Variants of a minibinder against a Sporomusaceae NUDIX domain-containing protein

The starting design was a 79-residue minibinder that rested its second and third helices and its C-terminal tail against strands and adjoining loops of a NUDIX domain-containing protein from Sporomusaceae. All structures here were modelled, and every effect on binding is a prediction, not a measurement.

Target sequence: MQQRVAALIVKKGKVLIARRSEGRTQAGLWEFPWGTCNQDEAPEACLERNFVDVMGLNVSIGGRFALRSYGDLRLLAYWAQWQEGNFSLSGHDELAWAGPEELSSYEFMPMDVFLVEKLIRQGMGGTASDSKAIGG

Starting binder: NNYKFKDKKEREKIEEILDEIVEIYKNTPPWDKADAIDEFFETISDRELFLVTKMVASDKSGLSPEKRKLLEKAIHEKR

Backbone model:
């Protein structure tokens, strides 16, 4: 089972999204920040290594928001509270803070669509207790 | 075995989870199986999901070959 993790980085009821840079596959499409897990790496360790250690993001990892499997691939999405600081996402040329009602105005990578649909349906603070604590 | 249970109660809980996965797999129409398994995994903790995944991947977990084969099919169900 290969696992990939997404960070739903939250600030004041909005989530961070990023546009893929020119020169990449599907340039101009939007996505959440994703990381690929090492073999036998727990999802929380995978998140911390990719987002805190590699990307230098100052976030607190919260609870799991969503899960979707595609055969031998498992996609996991976690709430993450933005603390502060500057950051850049390598391979992205624009960052945006979007509320759930704004997400439909962005064109997303196919892999991210299930997260966008769930966020639009459920909102940021309606169903996840960790998101209320984080989104505060 | 490259994983450890905290206690007997945790082991019994994971065995119940495995039985539920088998039940869902057997009783769900083919076109819904992947969604049903993912929906069930949404209800369990990260630790429980980790232990389930490891136990099914191991030929030394104490699962019968028949049960392990069904669980592998369920966990790797394609959409």
């Amino acid at each position: 089972m290969q696992q990939r993790v997404a960070a739903l980085i939250v600030k004041k009821g909005k989530v961070l999204i990023a546009r893929r840079s020119e020169g990449r596959t599907q340039a101009g499409l939007w996505e959440f920040p994703w990381g690929t897990c090492n073999q036998d790496e727990a999802p929380e360790a995978c998140l911390e290594r990719n987002f805190v250690d590699v990307m230098g993001l100052n976030v607190s990892i919260g609870g799991r928001f969503a899960l979707r499997s595609y055969g031998d691939l498992r996609l996991l999405a976690y709430w993450a509270q933005w603390q502060e600081g500057n950051f850049s996402l390598s391979g992205h040329d624009e960052l945006a803070w979007a509320g759930p009602e704004e997400l439909s105005s962005y064109e997303f990578m196919p892999m991210d669509v299930f997260l966008v649909e769930k966020l639009i349906r459920q909102g940021m603070g309606g169903t996840a207790s960790d998101s209320k604590a984080i989104g505060g | 075995n490259n994983y450890k249970f905290k206690d007997k109660k945790e082991r019994e809980k994971i065995e119940e989870i495995l039985d539920e996965i088998v039940e869902i797999y057997k009783n769900t129409p083919p076109w819904d199986k992947a969604d049903a398994i993912d929906e069930f995994f949404e209800t369990i903790s990260d630790r429980e999901l980790f232990l389930v995944t490891k136990m099914v991947a191991s030929d030394k977990s104490g699962l019968s070959p028949e049960k392990r084969k069904l669980l592998e099919k369920a966990i790797h169900e394609k959409r």

Binder helix 2 followed the target strand around L67, with D38 and E42 hydrogen-bonding to its backbone and E42 also pairing with target K118. Target R64 was held between the binder's backbone at F41 and I44 and the carboxylate of binder D46. Further along, helix 3 met target R74 and D40, while the tail lay against target M1, R68, Y70 and D72. Each candidate carried a single binder mutation and was compared with the baseline, the best design up to that point.

1. R79L changed the binder's last residue, which lay against target R68 and Y70 and hydrogen-bonded to the backbone of S69, despite sharing R68's positive charge. Predicted affinity decreased sharply, and the binder could not be placed reliably. Any relief of repulsion was probably outweighed by losing arginine's reach and hydrogen bonding.

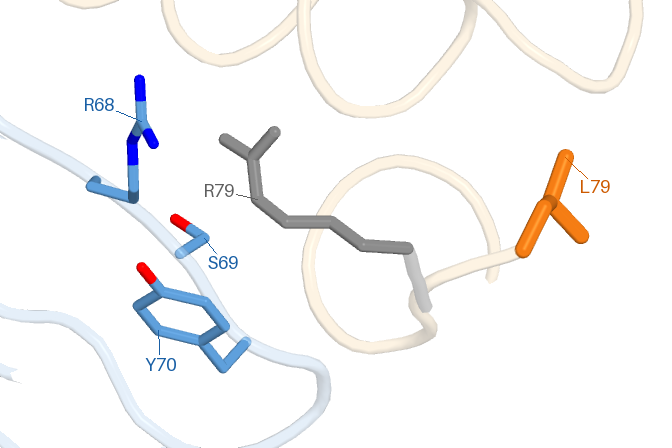
R79L laid onto the baseline pose near target R68, S69 and Y70, with the old side chain gray, the new one orange and target residues blue. Only one of the repeated predictions is pictured each time, with dashes for its possible hydrogen bonds; only those that persist from model to model count as bonds in the text.

2. In helix 3, L49N put a small amide in place of a leucine that leaned on target R74. The result was a large decrease in predicted affinity, with no dependable binding mode. Arginine's stem offers a nonpolar surface, which the shorter, polar asparagine would presumably cover poorly.

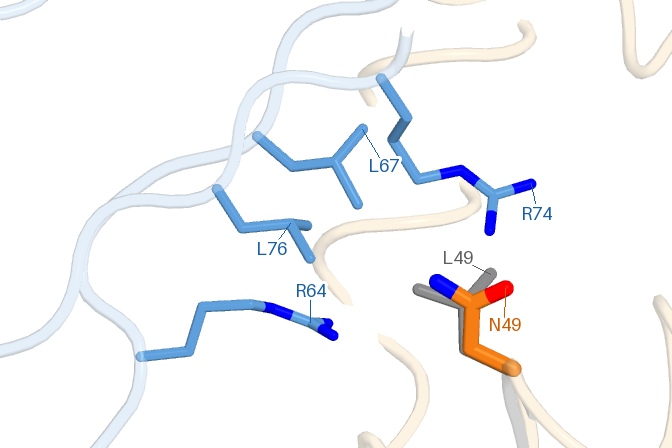
L49N superimposed on the baseline pose, with target R64, L67, R74 and L76.

3. Binder I44, in the loop between helices 2 and 3, hydrogen-bonded through its backbone to target R64. With I44D, predicted affinity decreased steeply and the docking became uncertain. A backbone bond does not require isoleucine, so the contacts do not explain this directly; the side chain may have helped hold the loop in shape.

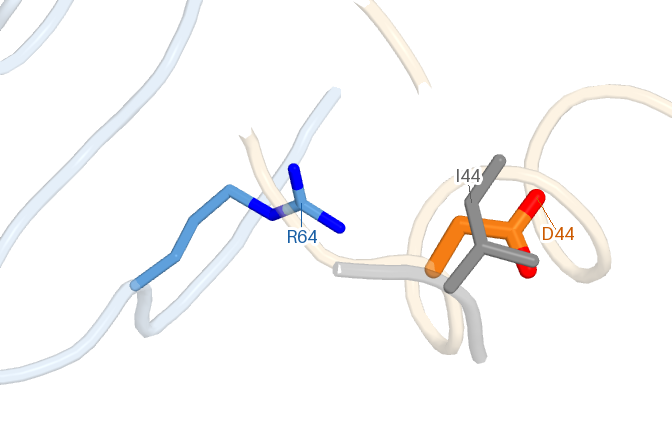
I44D laid onto the baseline pose beside target R64.

4. F41L trimmed a helix 2 residue that touched target L67 and made a backbone hydrogen bond to target R64. Predicted affinity increased, and this candidate became the baseline. Leucine kept both interactions, while binder E42 gained a backbone hydrogen bond to target R64 and binder L49 reached target L67. The smaller side chain may have let both helices settle more closely around that hydrophobic spot.

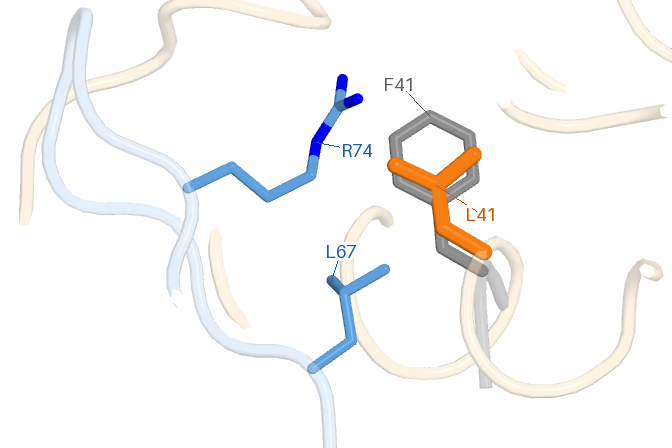
F41L with target L67 and R74.

5. L49H placed an imidazole where the binder's leucine now contacted both target L67 and R74. Predicted affinity decreased greatly, and no convincing complex emerged. Histidine is flat and fairly polar, probably a poor match for a patch formed by a leucine and an arginine stem.

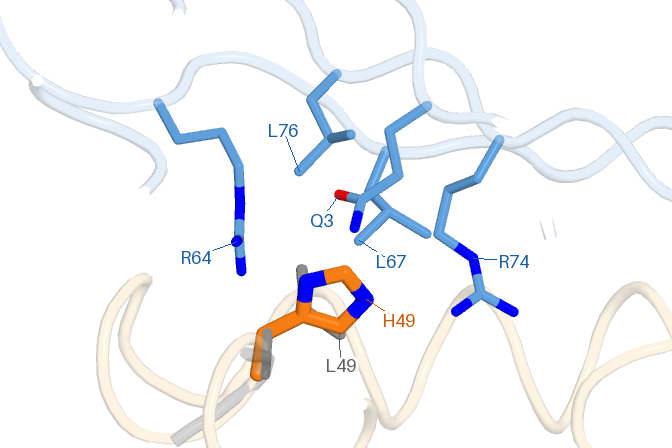
L49H among target Q3, R64, L67, R74 and L76.

6. In the tail, E77P replaced a glutamate that only grazed target G71. The mutation increased predicted affinity and was carried forward. Proline sat against target S69 and formed a main-chain hydrogen bond with the backbone of target G71, to which binder H76 now bonded as well. Binder E42 and T53 gained packing on target A66 and M1, respectively, although binder F50 lost contact with target A42 and P43. Proline's restricted backbone plausibly held the tail in a shape that suited the target loop.

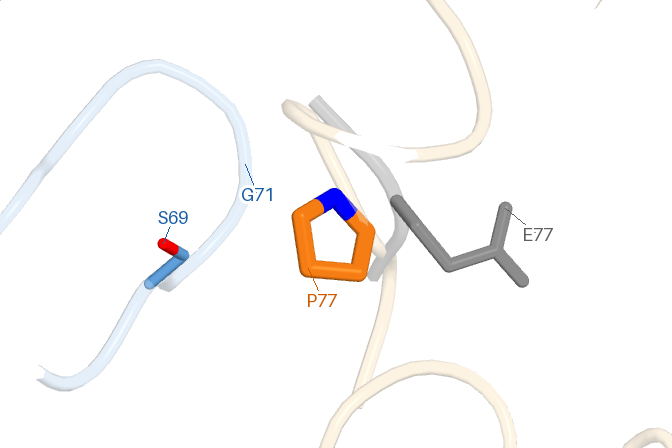
E77P beside target S69 and G71.

7. L49F kept binder position 49 hydrophobic but enlarged the side chain facing target L67 and R74. A large decrease in predicted affinity followed, and the binder's placement was unresolved. Taken with the asparagine and histidine results, this suggested that the site needed leucine's size and branched shape as well as its nonpolar character.

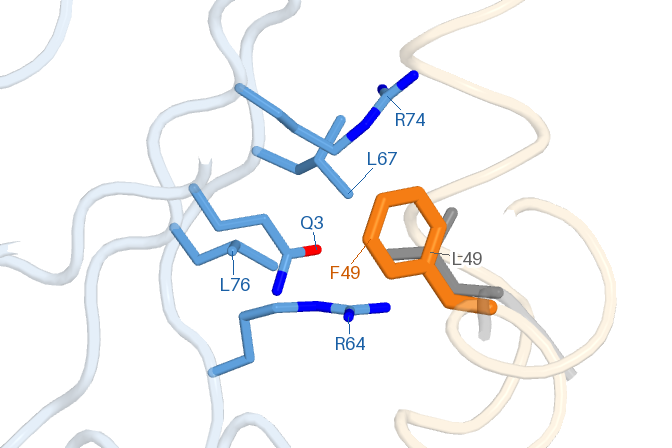
L49F with target Q3, R64, L67, R74 and L76 around it.

8. Binder D46, early in helix 3, formed a salt bridge with target R64, hydrogen-bonded to target Y78, and nestled against that tyrosine and target P43. D46V decreased predicted affinity severely, leaving no trustworthy model of the complex. Valine can make neither polar interaction, which was the likely cause.

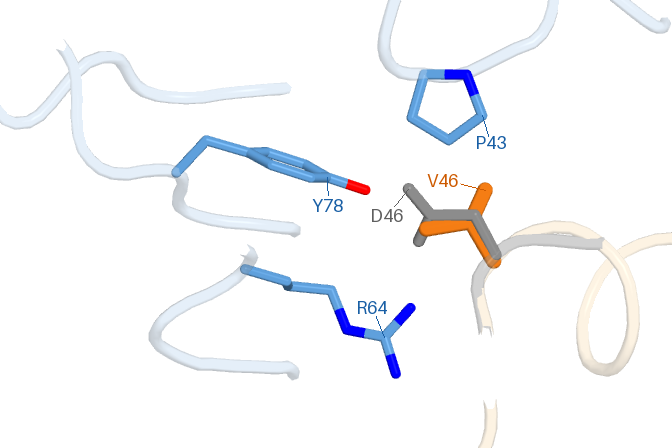
D46V overlaid on the baseline pose, with target P43, R64 and Y78.

9. T43S removed a methyl group from a helix 2 residue that had no persistent contact with the target. Predicted affinity was essentially unchanged, so the baseline kept threonine. Serine did not engage the target either, as might be expected for a conservative change outside the contact surface.

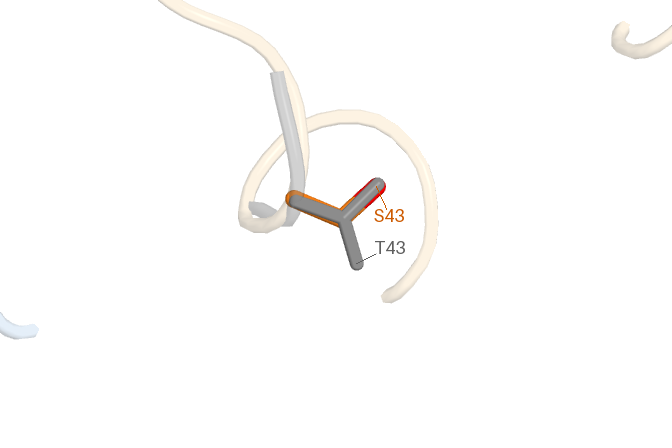
T43S, with no target residue near enough to be drawn.

10. D38E lengthened the helix 2 aspartate that lay along target L67, R68 and S69 and hydrogen-bonded to both the backbone and side chain of S69. Predicted affinity decreased markedly. Glutamate found a salt bridge with target R68 but gave up the S69 bonds, and binder E42 lost its hydrogen bonds to target R64 and L67 along with its packing on A66. The extra methylene apparently pushed the helix out of register with the strand, at a cost the new charge pair could not cover.

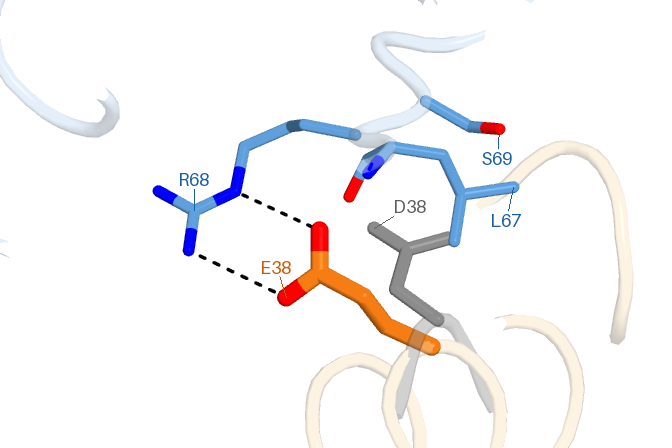
D38E against target L67, R68 and S69.

11. K54Y exchanged the helix 3 lysine that paired with target D40 for a tyrosine. This brought a steep decrease in predicted affinity, and the binder had no well-defined position. A neutral ring cannot replace the salt bridge, and its bulk may also have been hard to accommodate beside the target loop.

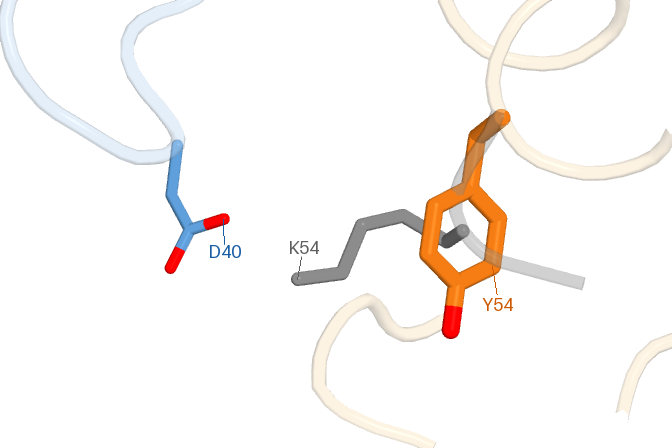
K54Y near target D40.

12. D38P put proline at the binder position whose aspartate gripped target S69 and touched L67 and R68. Predicted affinity decreased heavily, with no reliable arrangement of the two chains. Like glutamate, proline probably failed to reproduce aspartate's hydrogen bonds, and it may have distorted helix 2 as well.

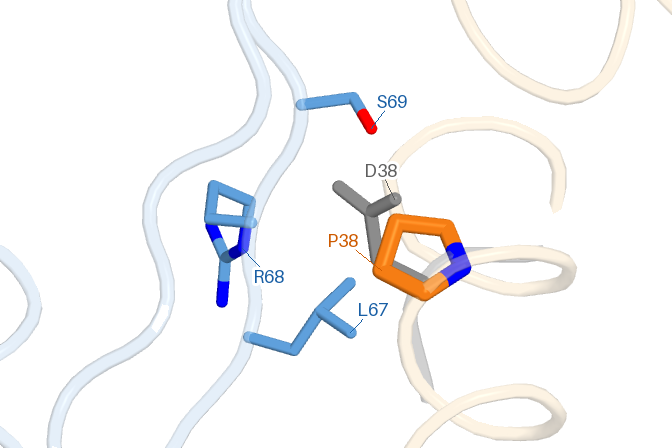
D38P alongside target L67, R68 and S69.

13. R79Q substituted a neutral amide for the binder's terminal arginine, which contacted target R68, Y70 and the S69 backbone. The decrease in predicted affinity was large. Glutamine retained only the packing on target Y70. Elsewhere, binder F50 and T53 came away from target D40 and M1, and binder H76 lost its bond to target G71. Since leucine had also fared badly, arginine's length and guanidinium group seemed to matter more than the nearby like charge.

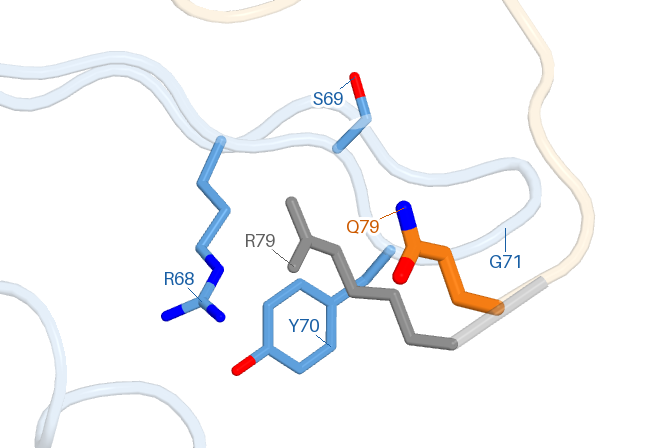
R79Q with target R68, S69, Y70 and G71.

14. Binder H76 sat in the tail against target M1, G71 and D72, hydrogen-bonding to D72 and the G71 backbone. H76F decreased predicted affinity. Phenylalanine still touched target M1 and G71, and binder I75 gained a backbone hydrogen bond to target R74, but the histidine's polar bonds were gone. The ring nitrogens therefore appeared to supply something that aromatic packing could not.

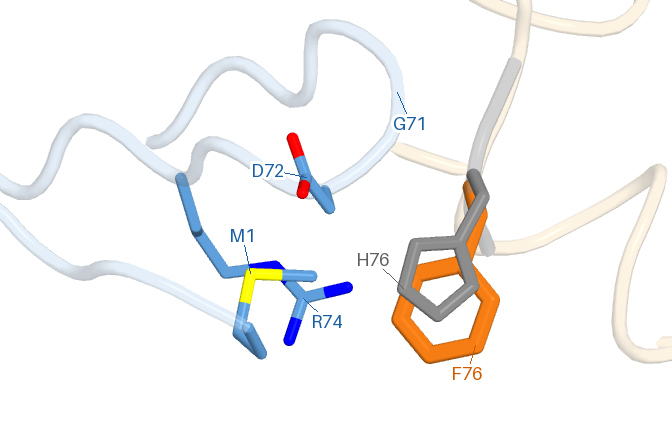
H76F among target M1, G71, D72 and R74.

15. T53D introduced a negative charge in helix 3, where threonine touched target M1 and hydrogen-bonded to target R74. Predicted affinity increased, making this candidate the new baseline. Aspartate formed a salt bridge with target R74, while the M1 contact disappeared and binder L49 no longer reached target L67. Pairing with the arginine's charge was presumably worth more than the packing surrendered.

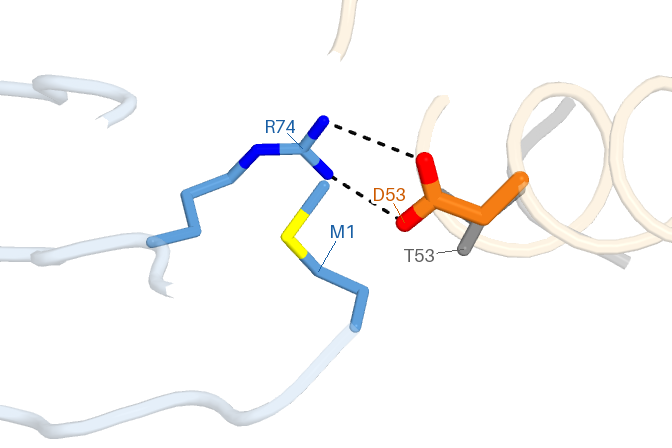
T53D beside target M1 and R74.

16. D46I placed a branched hydrocarbon where the binder's aspartate bonded to target R64 and Y78 and touched P43. Predicted affinity decreased substantially. Isoleucine fitted against target P43, E44 and Y78 but made neither the salt bridge nor the hydrogen bond, and binder D35 lost a salt bridge to target R68. As with valine, nonpolar contact seemed a poor substitute for the carboxylate.

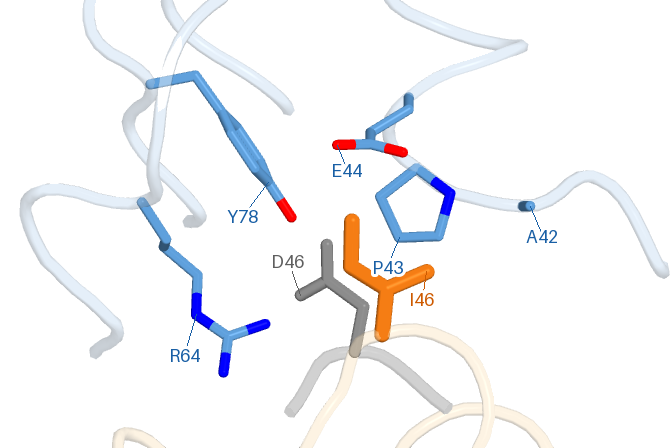
D46I with target A42, P43, E44, R64 and Y78.

17. F50V shrank a helix 3 phenylalanine that rested on target D40. There was a decrease in predicted affinity. Valine fell short of target D40 and merely brushed P43, suggesting that the larger ring had been useful in spanning the gap to the target.

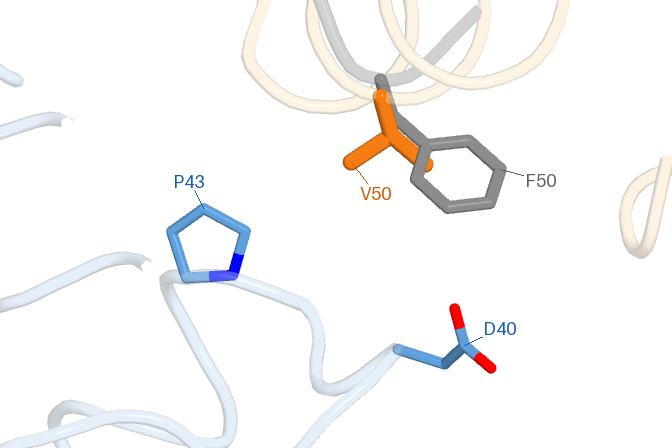
F50V near target D40 and P43.

18. D53E extended the binder carboxylate that paired with target R74 by a methylene. Predicted affinity stayed about level, and aspartate was retained. Glutamate preserved the salt bridge and touched target M1, while binder I75 gained a backbone bond to target R74. Against that, binder E42 lost its backbone bond to target R64, and binder H76 its bonds to target G71 and D72. The gains and losses may simply have cancelled.

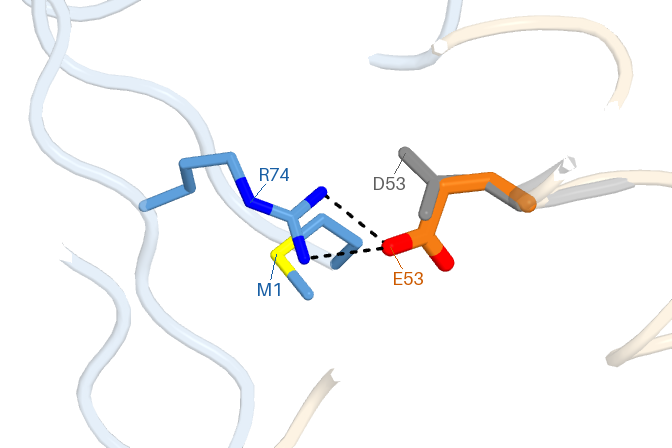
D53E with target M1 and R74.

The best design overall was candidate 15, which combined F41L, E77P and T53D. Its predicted affinity was far higher than that of the starting design, and its interface was modelled with confidence.

Final binder: NNYKFKDKKEREKIEEILDEIVEIYKNTPPWDKADAIDEFLETISDRELFLVDKMVASDKSGLSPEKRKLLEKAIHPKR

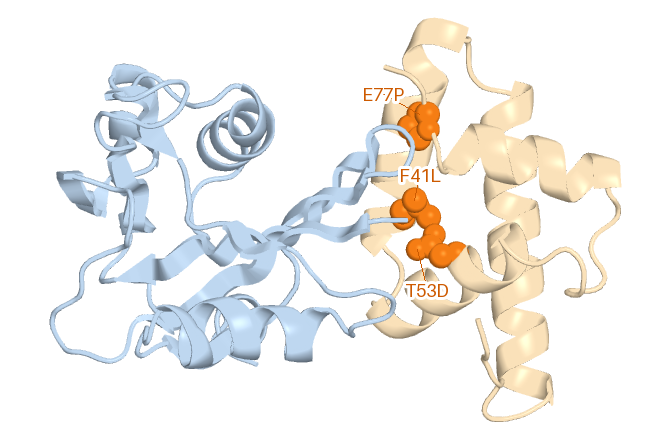
The whole final complex, with the target pale blue, the binder pale orange and the side chains changed by F41L, T53D and E77P as orange spheres.

Taken together, the predictions favor a binder that meets this target's arginines and accessible strand backbone with well-placed carboxylates. On the binder, that means aspartate at 38 for target S69, aspartate at 46 for target R64 and Y78, and either aspartate or glutamate at 53 for target R74. Binder K54 supplies the opposite charge for target D40. Binder D35 and E42 also formed modelled salt bridges, with target R68 and K118, although neither was varied.

For the binder's nonpolar positions, the predictions favor leucine at 41 against target L67, leucine at 49 against target R74, phenylalanine over valine at 50, and isoleucine over aspartate in the loop at 44. In the tail, they favor H76, P77 and R79, which together engage the target from R68 to D72. They argue against trading the binder's polar anchors for hydrophobic side chains, lengthening residue 38 or making it proline, putting an amide or a ring at 49, and removing the terminal arginine merely because it lies near a like charge.